# Mutational trials of a minibinder against a Streptomyces cupin

The site on this target, a cupin domain-containing protein from Streptomyces, posed a problem of mixed chemistry. Aliphatic side chains on β-strands lay beside histidines, backbone amides and loops bearing prolines and charged residues. A partner had to cover nonpolar surface without burying polar groups unpaired.

Target sequence, possibly one domain of the protein: MTDHDAHDAPPVESAARTESPHTSLGTLIQEHLRRAASSPAGLSIAALPTGQLGLLTQHLVALRAGASLPDHENPGDATVLVLRGKVEVRTGTDFWTGTTGELLVVPPARHSLEAVEEAAVLLSVVKAR

Starting design, a helical minibinder of 63 residues: SKKRLKKEAEKYFYEAFDPEQLLNLVEIIAGGDEEKFKRLKEKLEEYLKKGNVKEFFEWLRKQ

The two are predicted to dock like this:
């Protein structure tokens, strides 16, 4: 004898999450590089959509040559992916130079990022605390 | 002078200092530290009310 609870419809997979958003980085890179060129700081930043838990942040950062992100630190996990151009990430006397397609795991120290030439990077940061 | 050139450049490129861009930069500088983000965001809001965005930007670089 099979007990079927007719009150219980099979759980409908929640459609509360619509289709996952997606972002065309190629289009954003072109637009934000243009804006960075005329920006007083030489930067143009797009905050990108991420997951609903709000633990991950991702920013597209476009930089004109010579522009930089000031010193800061990431207490949680962080990476820098070079999408275009060439950048230098510096911590103290150590530095890393990266070009398109290269990925840096951010060290647990204060660091800065400078565009050696016109550049775009994807910053990915896991929030801490 | 250098200071005049910086001031004229800021005026010429005013739209690049919109509040959304400053908030994005604040989030990056906070580095995923939510308490630091809260403090920096409050400071940004204070400077936005006063219209002193250049001063905020210079202050932020020291944080």
């Amino acid at each position: 004898m099979t007990d079927h609870d007719a009150h219980d419809a099979p759980p409908v997979e929640s459609a509360a999450r619509t289709e996952s958003p997606h972002t065309s980085l190629g289009t954003l890179i072109q637009e934000h590089l243009r804006r960075a060129a005329s920006s007083p700081a030489g930067l143009s930043i797009a905050a990108l959509p991420t997951g609903q838990l709000g633990l991950l942040t991702q920013h597209l950062v476009a930089l004109r040559a010579g522009a930089s992100l000031p010193d800061h630190e990431n207490p949680g996990d962080a990476t820098v992916l070079v999408l275009r151009g060439k950048v230098e990430v510096r911590t103290g006397t150590d530095f890393w130079t990266g070009t398109t397609g290269e990925l840096l795991v951010v060290p647990p120290a204060r660091h800065s990022l400078e565009a050696v030439e016109e550049a775009a990077v994807l910053l990915s940061v896991v929030k801490a605390r | 002078s250098k200071k005049r050139l910086k001031k004229e450049a800021e005026k010429y490129f005013y739209e690049a200092f919109d509040p959304e861009q400053l908030l994005n930069l604040v989030e990056i500088i906070a580095g995923g530290d939510e308490e630091k983000f809260k403090r920096l965001k409050e400071k940004l809001e204070e400077y936005l009310k006063k219209g002193n965005v250049k001063e905020f930007f210079e202050w932020l670089r020291k944080q």

Nothing was assayed: all structures and effects on binding were model predictions. In each trial, a script introduced mutations into the template, the best design up to that point. Mutated positions always belong to the binder.

## 1. D18T/F57W

D18, in a loop, had no persistent target contact, while F57 in helix 4 rested against target A41. The pair was predicted to leave binding essentially unchanged, and the starting design remained the template. T18 likewise found no partner, and W57 reached target P70 as well as A41. There appeared to be room for the larger ring, with no evident net benefit.

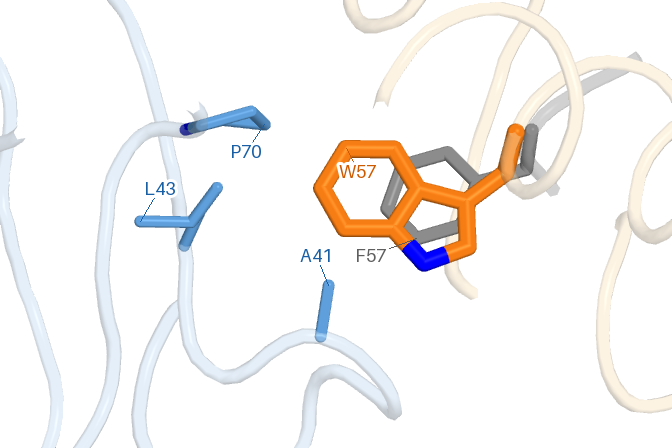
F57W near target A41, L43 and P70, with the old side chain in gray, the new one in orange and target residues in blue. Here and below, any dashes link polar atoms that lie close in one sampled model; the discussion ignores those that don't recur across predictions.

## 2. I28H/K36L/F57W

I28 in helix 2 nestled against target I45, H59 and L123, K36 in helix 3 lay near the like charge of target R110, and F57 touched target A41. The combination was computed to be highly unfavorable and was dropped. The model could not place the binder reliably. Since F57W had been tolerated, a plausible cause was the polar imidazole introduced into a largely nonpolar patch, although K36L could have contributed.

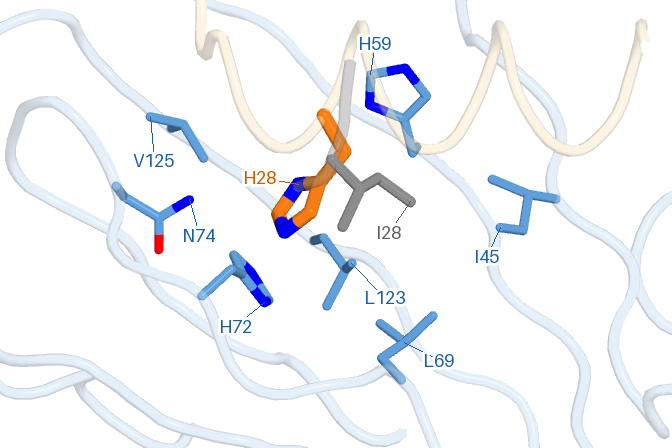
I28H amid target residues including I45, H59, L123 and V125.

## 3. Q21N/I29N/E34D

In helix 2, Q21 lay against target I45 and hydrogen-bonded to its backbone, while I29 covered target P70 and H72. E34 in helix 3 touched target K127. By the model, the variant was much less likely to bind, so the template stood. N21 kept the hydrogen bond and D34 formed a salt bridge with target K127. However, N21 lost its packing, N29 only grazed the target loop, and binder F17 left target P40. The polar interactions apparently could not compensate for the lost packing.

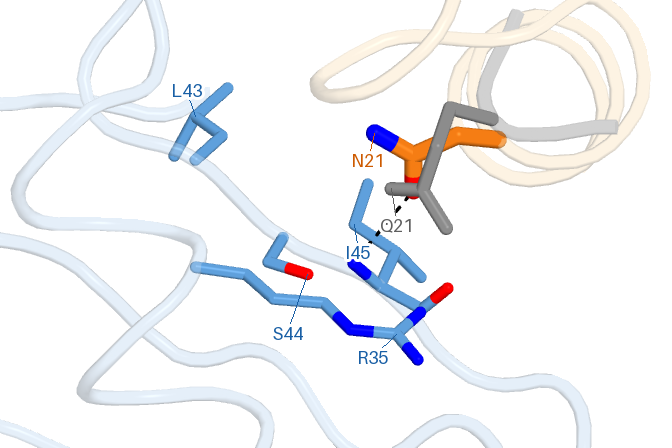
Q21N beside target R35, L43, S44 and I45.

## 4. F13L/Y14W/A16K

In helix 1, F13 and A16 both touched target P40, whereas Y14 had no lasting contact. These mutations were predicted to improve binding, and all three entered the template. L13 stayed on target P40, K16 made no stable contact, and W14 settled onto target P40 and A41. An indole offers a broad face to a proline ring, which may explain the gain, but no mutation was tested alone.

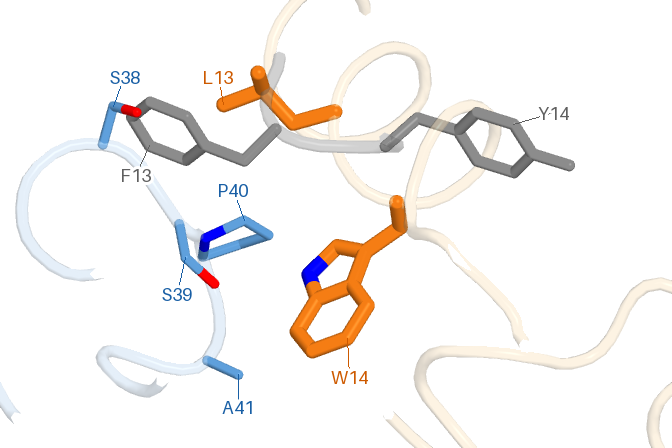
F13L/Y14W beside target S38, S39, P40 and A41.

## 5. L25P/D33E

L25 in helix 2 sat against target L43 and I45, and the loop residue D33 brushed target P75. A severe impairment of binding was predicted, and neither mutation was kept. No dependable binding geometry emerged. Proline lacks the amide hydrogen needed within a helix, so distortion of helix 2 seemed a likelier cause than the conservative D33E.

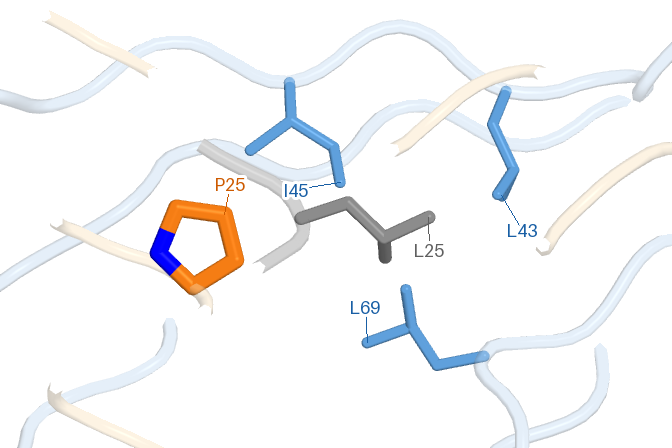
L25P near target L43, I45 and L69.

## 6. W14Y/E27G

W14 covered target P40 and A41, while E27 in helix 2 leaned on target H59 and hydrogen-bonded to it. The pair was computed to be strongly unfavorable and was discarded. Neither new residue held a target contact, and binder F17 lost target P40. Tyrosine at position 14 had been compatible with the starting interface, so glycine, which removed the carboxylate and tends to destabilize helices, probably added to any cost of the reversion.

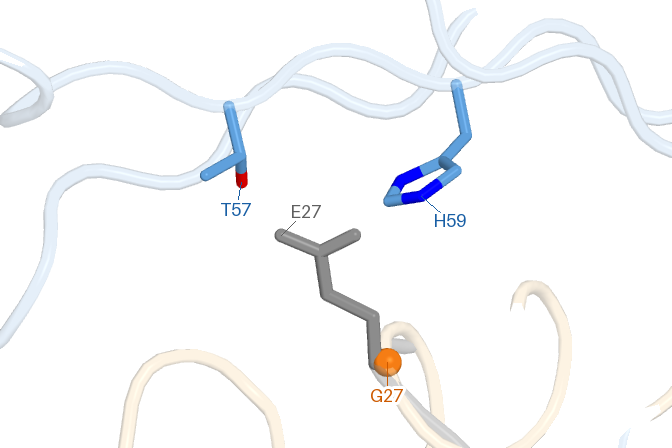
E27G opposite target T57 and H59.

## 7. Q21I/E27S/F57W

Q21 contacted target S44 and I45, including the latter's backbone, E27 engaged target H59, and F57 met target A41. The model judged this variant less likely to bind, leaving the template unchanged. I21 still touched target I45, S27 scarcely reached target H59, and W57 lay on target A41 and L43. The hydrogen bonds lost at positions 21 and 27 offered the simplest explanation.

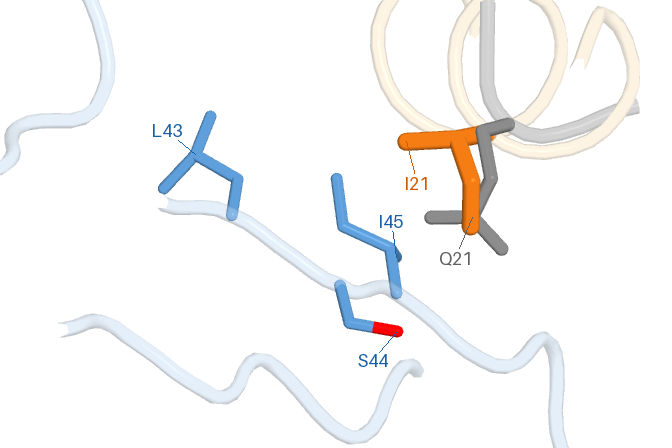
Q21I alongside target L43, S44 and I45.

## 8. I29H/F57L

I29 lay across target P70 and H72, and F57 adjoined target A41. The mutations were predicted to impair binding and were not retained. H29 kept only target H72, and L57 had no regular partner. Binder W14 also lost target P40, and binder F17 lost target A41, suggesting that an aromatic residue at position 57 might help position the other rings.

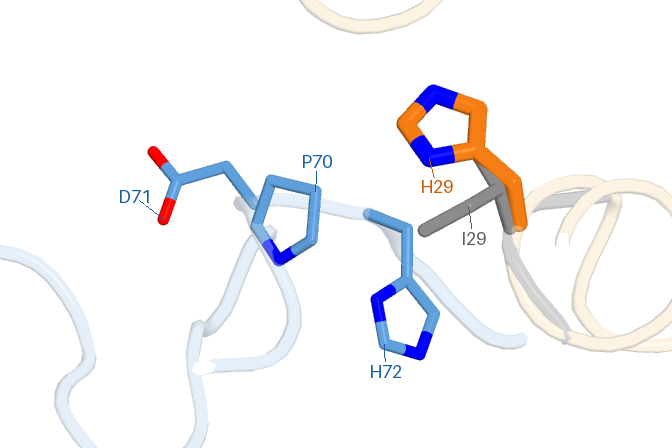
I29H next to target P70, D71 and H72.

## 9. F17W/A30K/R61K

The loop residue F17 touched target P40 and A41, and A30 in helix 2 skimmed target E73. R61 in helix 4 hydrogen-bonded to the side chain and backbone of target S68 and rested on target P70. Binding became far less likely in the model, and the variant was set aside.

W17 added target S39, but K30 lay near the positive target R110, and K61 kept only the proline contact. Binder L13 left target P40, and binder G31 and G32 lost their backbone hydrogen bonds, although binder I28 gained target H72. Repulsion and missing hydrogen bonds plausibly outweighed the added packing.

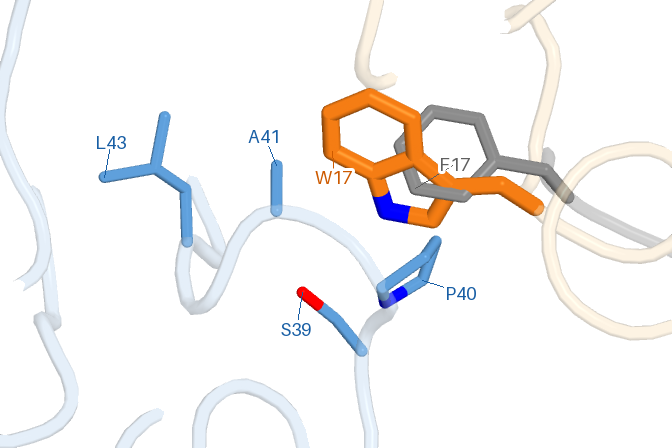
F17W with target S39, P40, A41 and L43.

## 10. L25F/E27L

L25 contacted target L43 and I45, and E27 was hydrogen-bonded to target H59. This pair was predicted to impair binding greatly and was rejected. The binder's position became uncertain, so no new contacts could be assigned. A rigid phenyl ring may have crowded the target strand, while leucine could not replace the carboxylate's hydrogen bond.

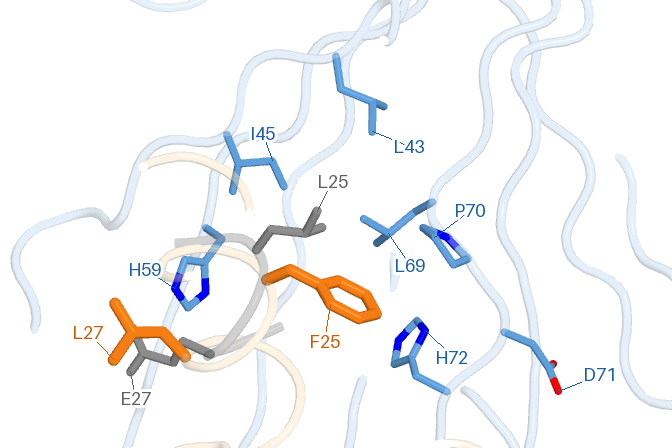
L25F/E27L facing target residues including L43, I45, H59 and L69.

## 11. L25F/G32Q

L25 faced target L43 and I45, while G32, in the loop after helix 2, shared a backbone-to-backbone hydrogen bond with target A128. The computed effect was very unfavorable, and the template was kept. Again the model gave no trustworthy complex. The recurrence cast suspicion on L25F, though glutamine might also have disfavored a loop conformation accessible to glycine.

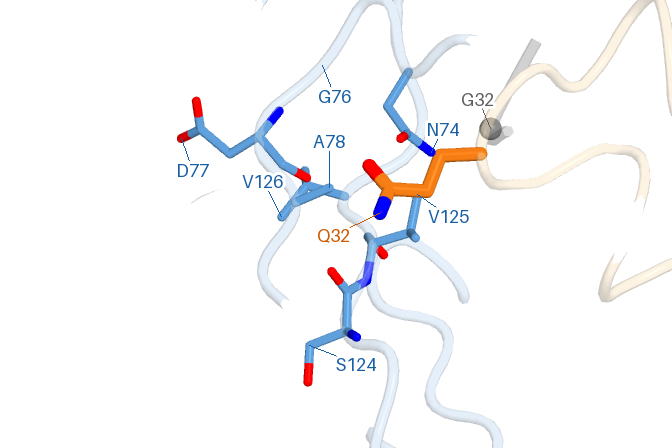
G32Q, with the variant overlaid on the template's pose, near target residues including N74, G76, V125 and V126.

## 12. E27L/D33L

E27 paired with target H59, and D33 made glancing contact with target P75. The variant was less likely to bind, by the model, and was not adopted. Both leucines lay against those same partners, but the hydrogen bond to target H59 disappeared, as did that from binder G31 to target N74. Nonpolar contact seemed a poor substitute here. The milder outcome than in trial 10 also pointed to a cost from L25F there.

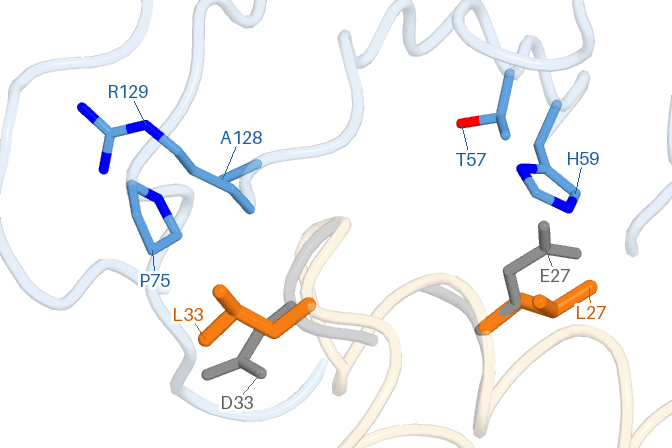
E27L/D33L with target T57, H59, P75, A128 and R129.

## 13. E27N/I28S/R61W

E27 engaged target H59, I28 fitted against target I45, H59 and L123, and R61 spanned target S68 and P70. The model predicted greatly impaired binding, so the template stayed. No reliable arrangement of the chains was found. Serine probably left the nonpolar patch uncovered, and the other mutations may have cost hydrogen bonds, but their effects could not be separated.

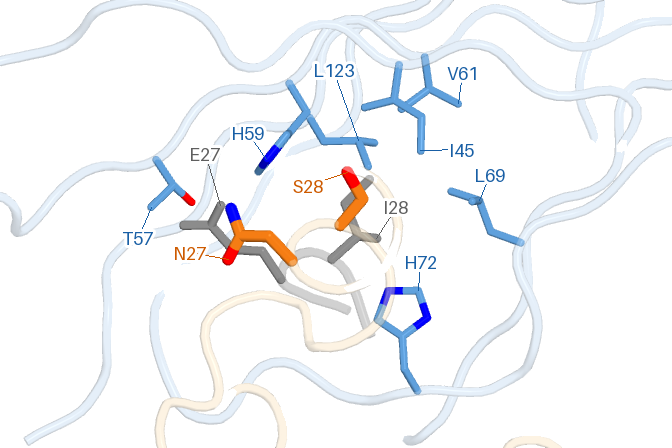
E27N/I28S, with the variant superposed on the template's pose, near target residues including I45, H59 and L123.

## 14. N24T/I29Q/F57K

N24 in helix 2 touched target I45 and hydrogen-bonded to its backbone, I29 met target P70 and H72, and F57 met target A41. Together the mutations were computed to be severely unfavorable, and none was carried forward. The binding mode was left unresolved. Replacing two hydrophobic contact residues with polar ones presumably made the interface more costly to bury.

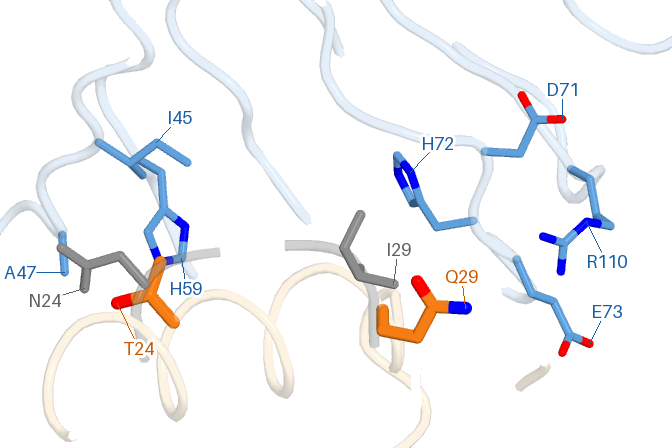
N24T/I29Q among target residues including I45, A47, D71 and H72.

## 15. A9R/K36R

A9 in helix 1 had no consistent target contact, and K36 lay close to target R110. By the model, the variant was more likely to bind, and it became the template. Neither arginine made a lasting contact. R36 no longer sat close to target R110, which may have eased repulsion even though its charge was unchanged. The contacts otherwise left the gain unexplained.

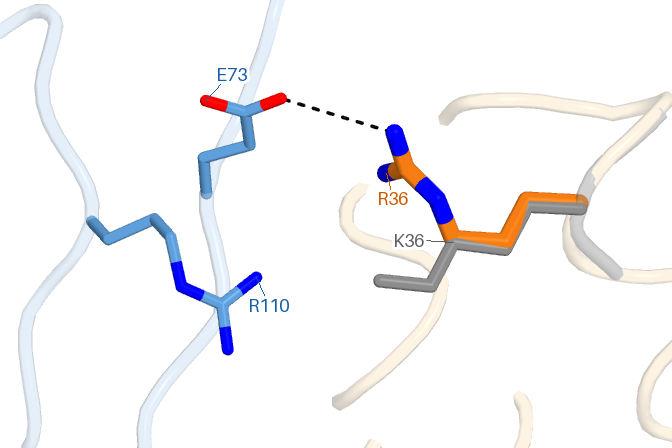
K36R with target E73 and R110.

## 16. F17M/N24L/I29V

F17 touched target P40 and A41, N24 hydrogen-bonded to the backbone of target I45, and I29 covered target P70 and H72. The set was computed to be roughly neutral and did not replace the template. M17 met target A41 and L43, L24 touched target I45 without the hydrogen bond, and V29 kept both partners. Binder W14 moved from target P40 and A41 to S68 and L69, hydrogen-bonding to the serine's backbone, while binder F57 left target A41. Conserved hydrophobicity and this rearrangement may have offset the losses.

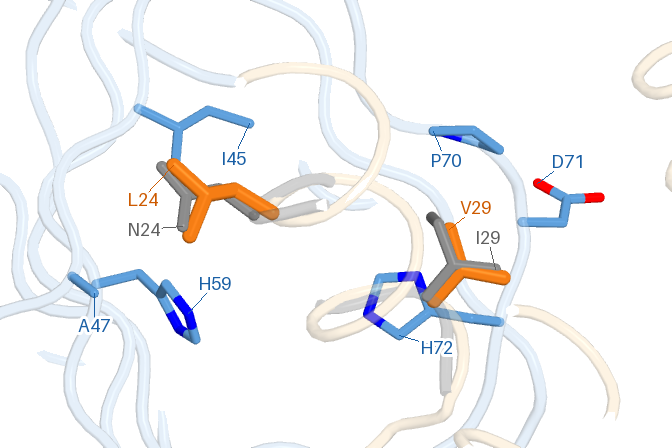
N24L/I29V beside target residues including I45, A47, P70 and H72.

## 17. L25W/G32E/R61H

L25 rested on target I45, G32 paired with the backbone of target A128, and R61 engaged target S68 and P70. These mutations were predicted to impair binding sharply and were discarded. The model could not settle on a placement. Excess bulk at position 25 would fit the phenylalanine results, although the other two mutations also altered hydrogen-bonding residues.

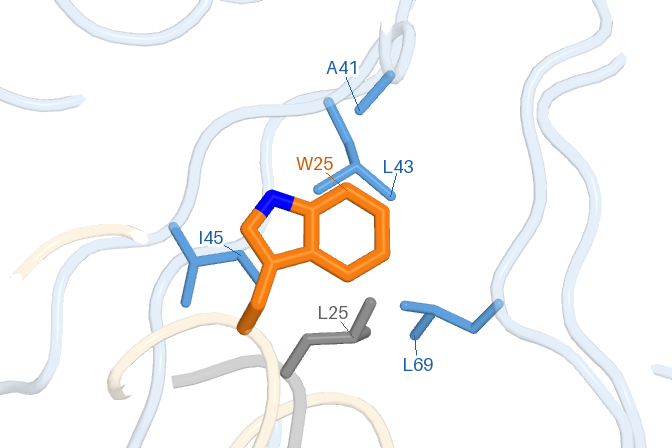
L25W, with the variant placed on the template's pose, near target A41, L43, I45 and L69.

## 18. A30I/E34A

A30 lightly touched target E73, and E34 lay against target K127 in a salt bridge. The variant was far less likely to bind, according to the model, and the template was retained. I30 only grazed target E73 and P75, and A34 only target A128. Beyond the salt bridge, binder W14 lost target A41, binder G31 its hydrogen bond to target N74, and binder R61 its bond to the target S68 backbone. Such scattered losses suggested a shift of the whole binder.

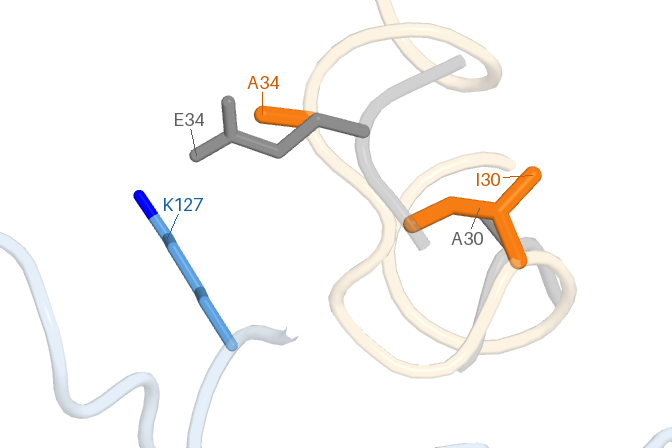
A30I/E34A shown with target K127.

## Final design and predicted preferences

The best design overall came from trial 15 and carried A9R/F13L/Y14W/A16K/K36R. It was predicted to bind better than the starting design, and its interface was modelled with confidence.

Final sequence: SKKRLKKEREKYLWEKFDPEQLLNLVEIIAGGDEERFKRLKEKLEEYLKKGNVKEFFEWLRKQ

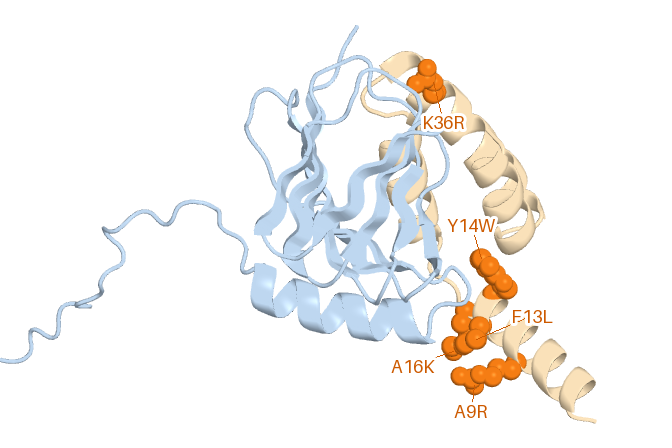
The final complex, with the target in pale blue, the binder in pale orange and side chains differing from the start as orange spheres.

Because mutations were always combined, preferences at single positions remained inferences. The predictions favored an aliphatic face on binder helix 2: leucine at 25 against target I45, isoleucine at 28 against target I45, H59 and L123, and isoleucine or valine at 29 against target P70 and H72. Binder L13, W14, F17 and F57 covered the target's P40–A41 loop, with methionine at 17 and tryptophan at 57 each tolerated in one combination.

Around this core, the model favored polar partners: binder Q21 for the target I45 backbone, E27 for target H59, E34 for target K127 and R61 for target S68. The backbones of binder G31 and G32 engaged target N74 and A128, whereas the hydrogen bond from binder N24 appeared replaceable. The predictions argued against proline or aromatic residues at 25, polar residues at 28 or 29, larger residues at 30 or 32, and loss of the carboxylate at 27 or 34 or the arginine at 61.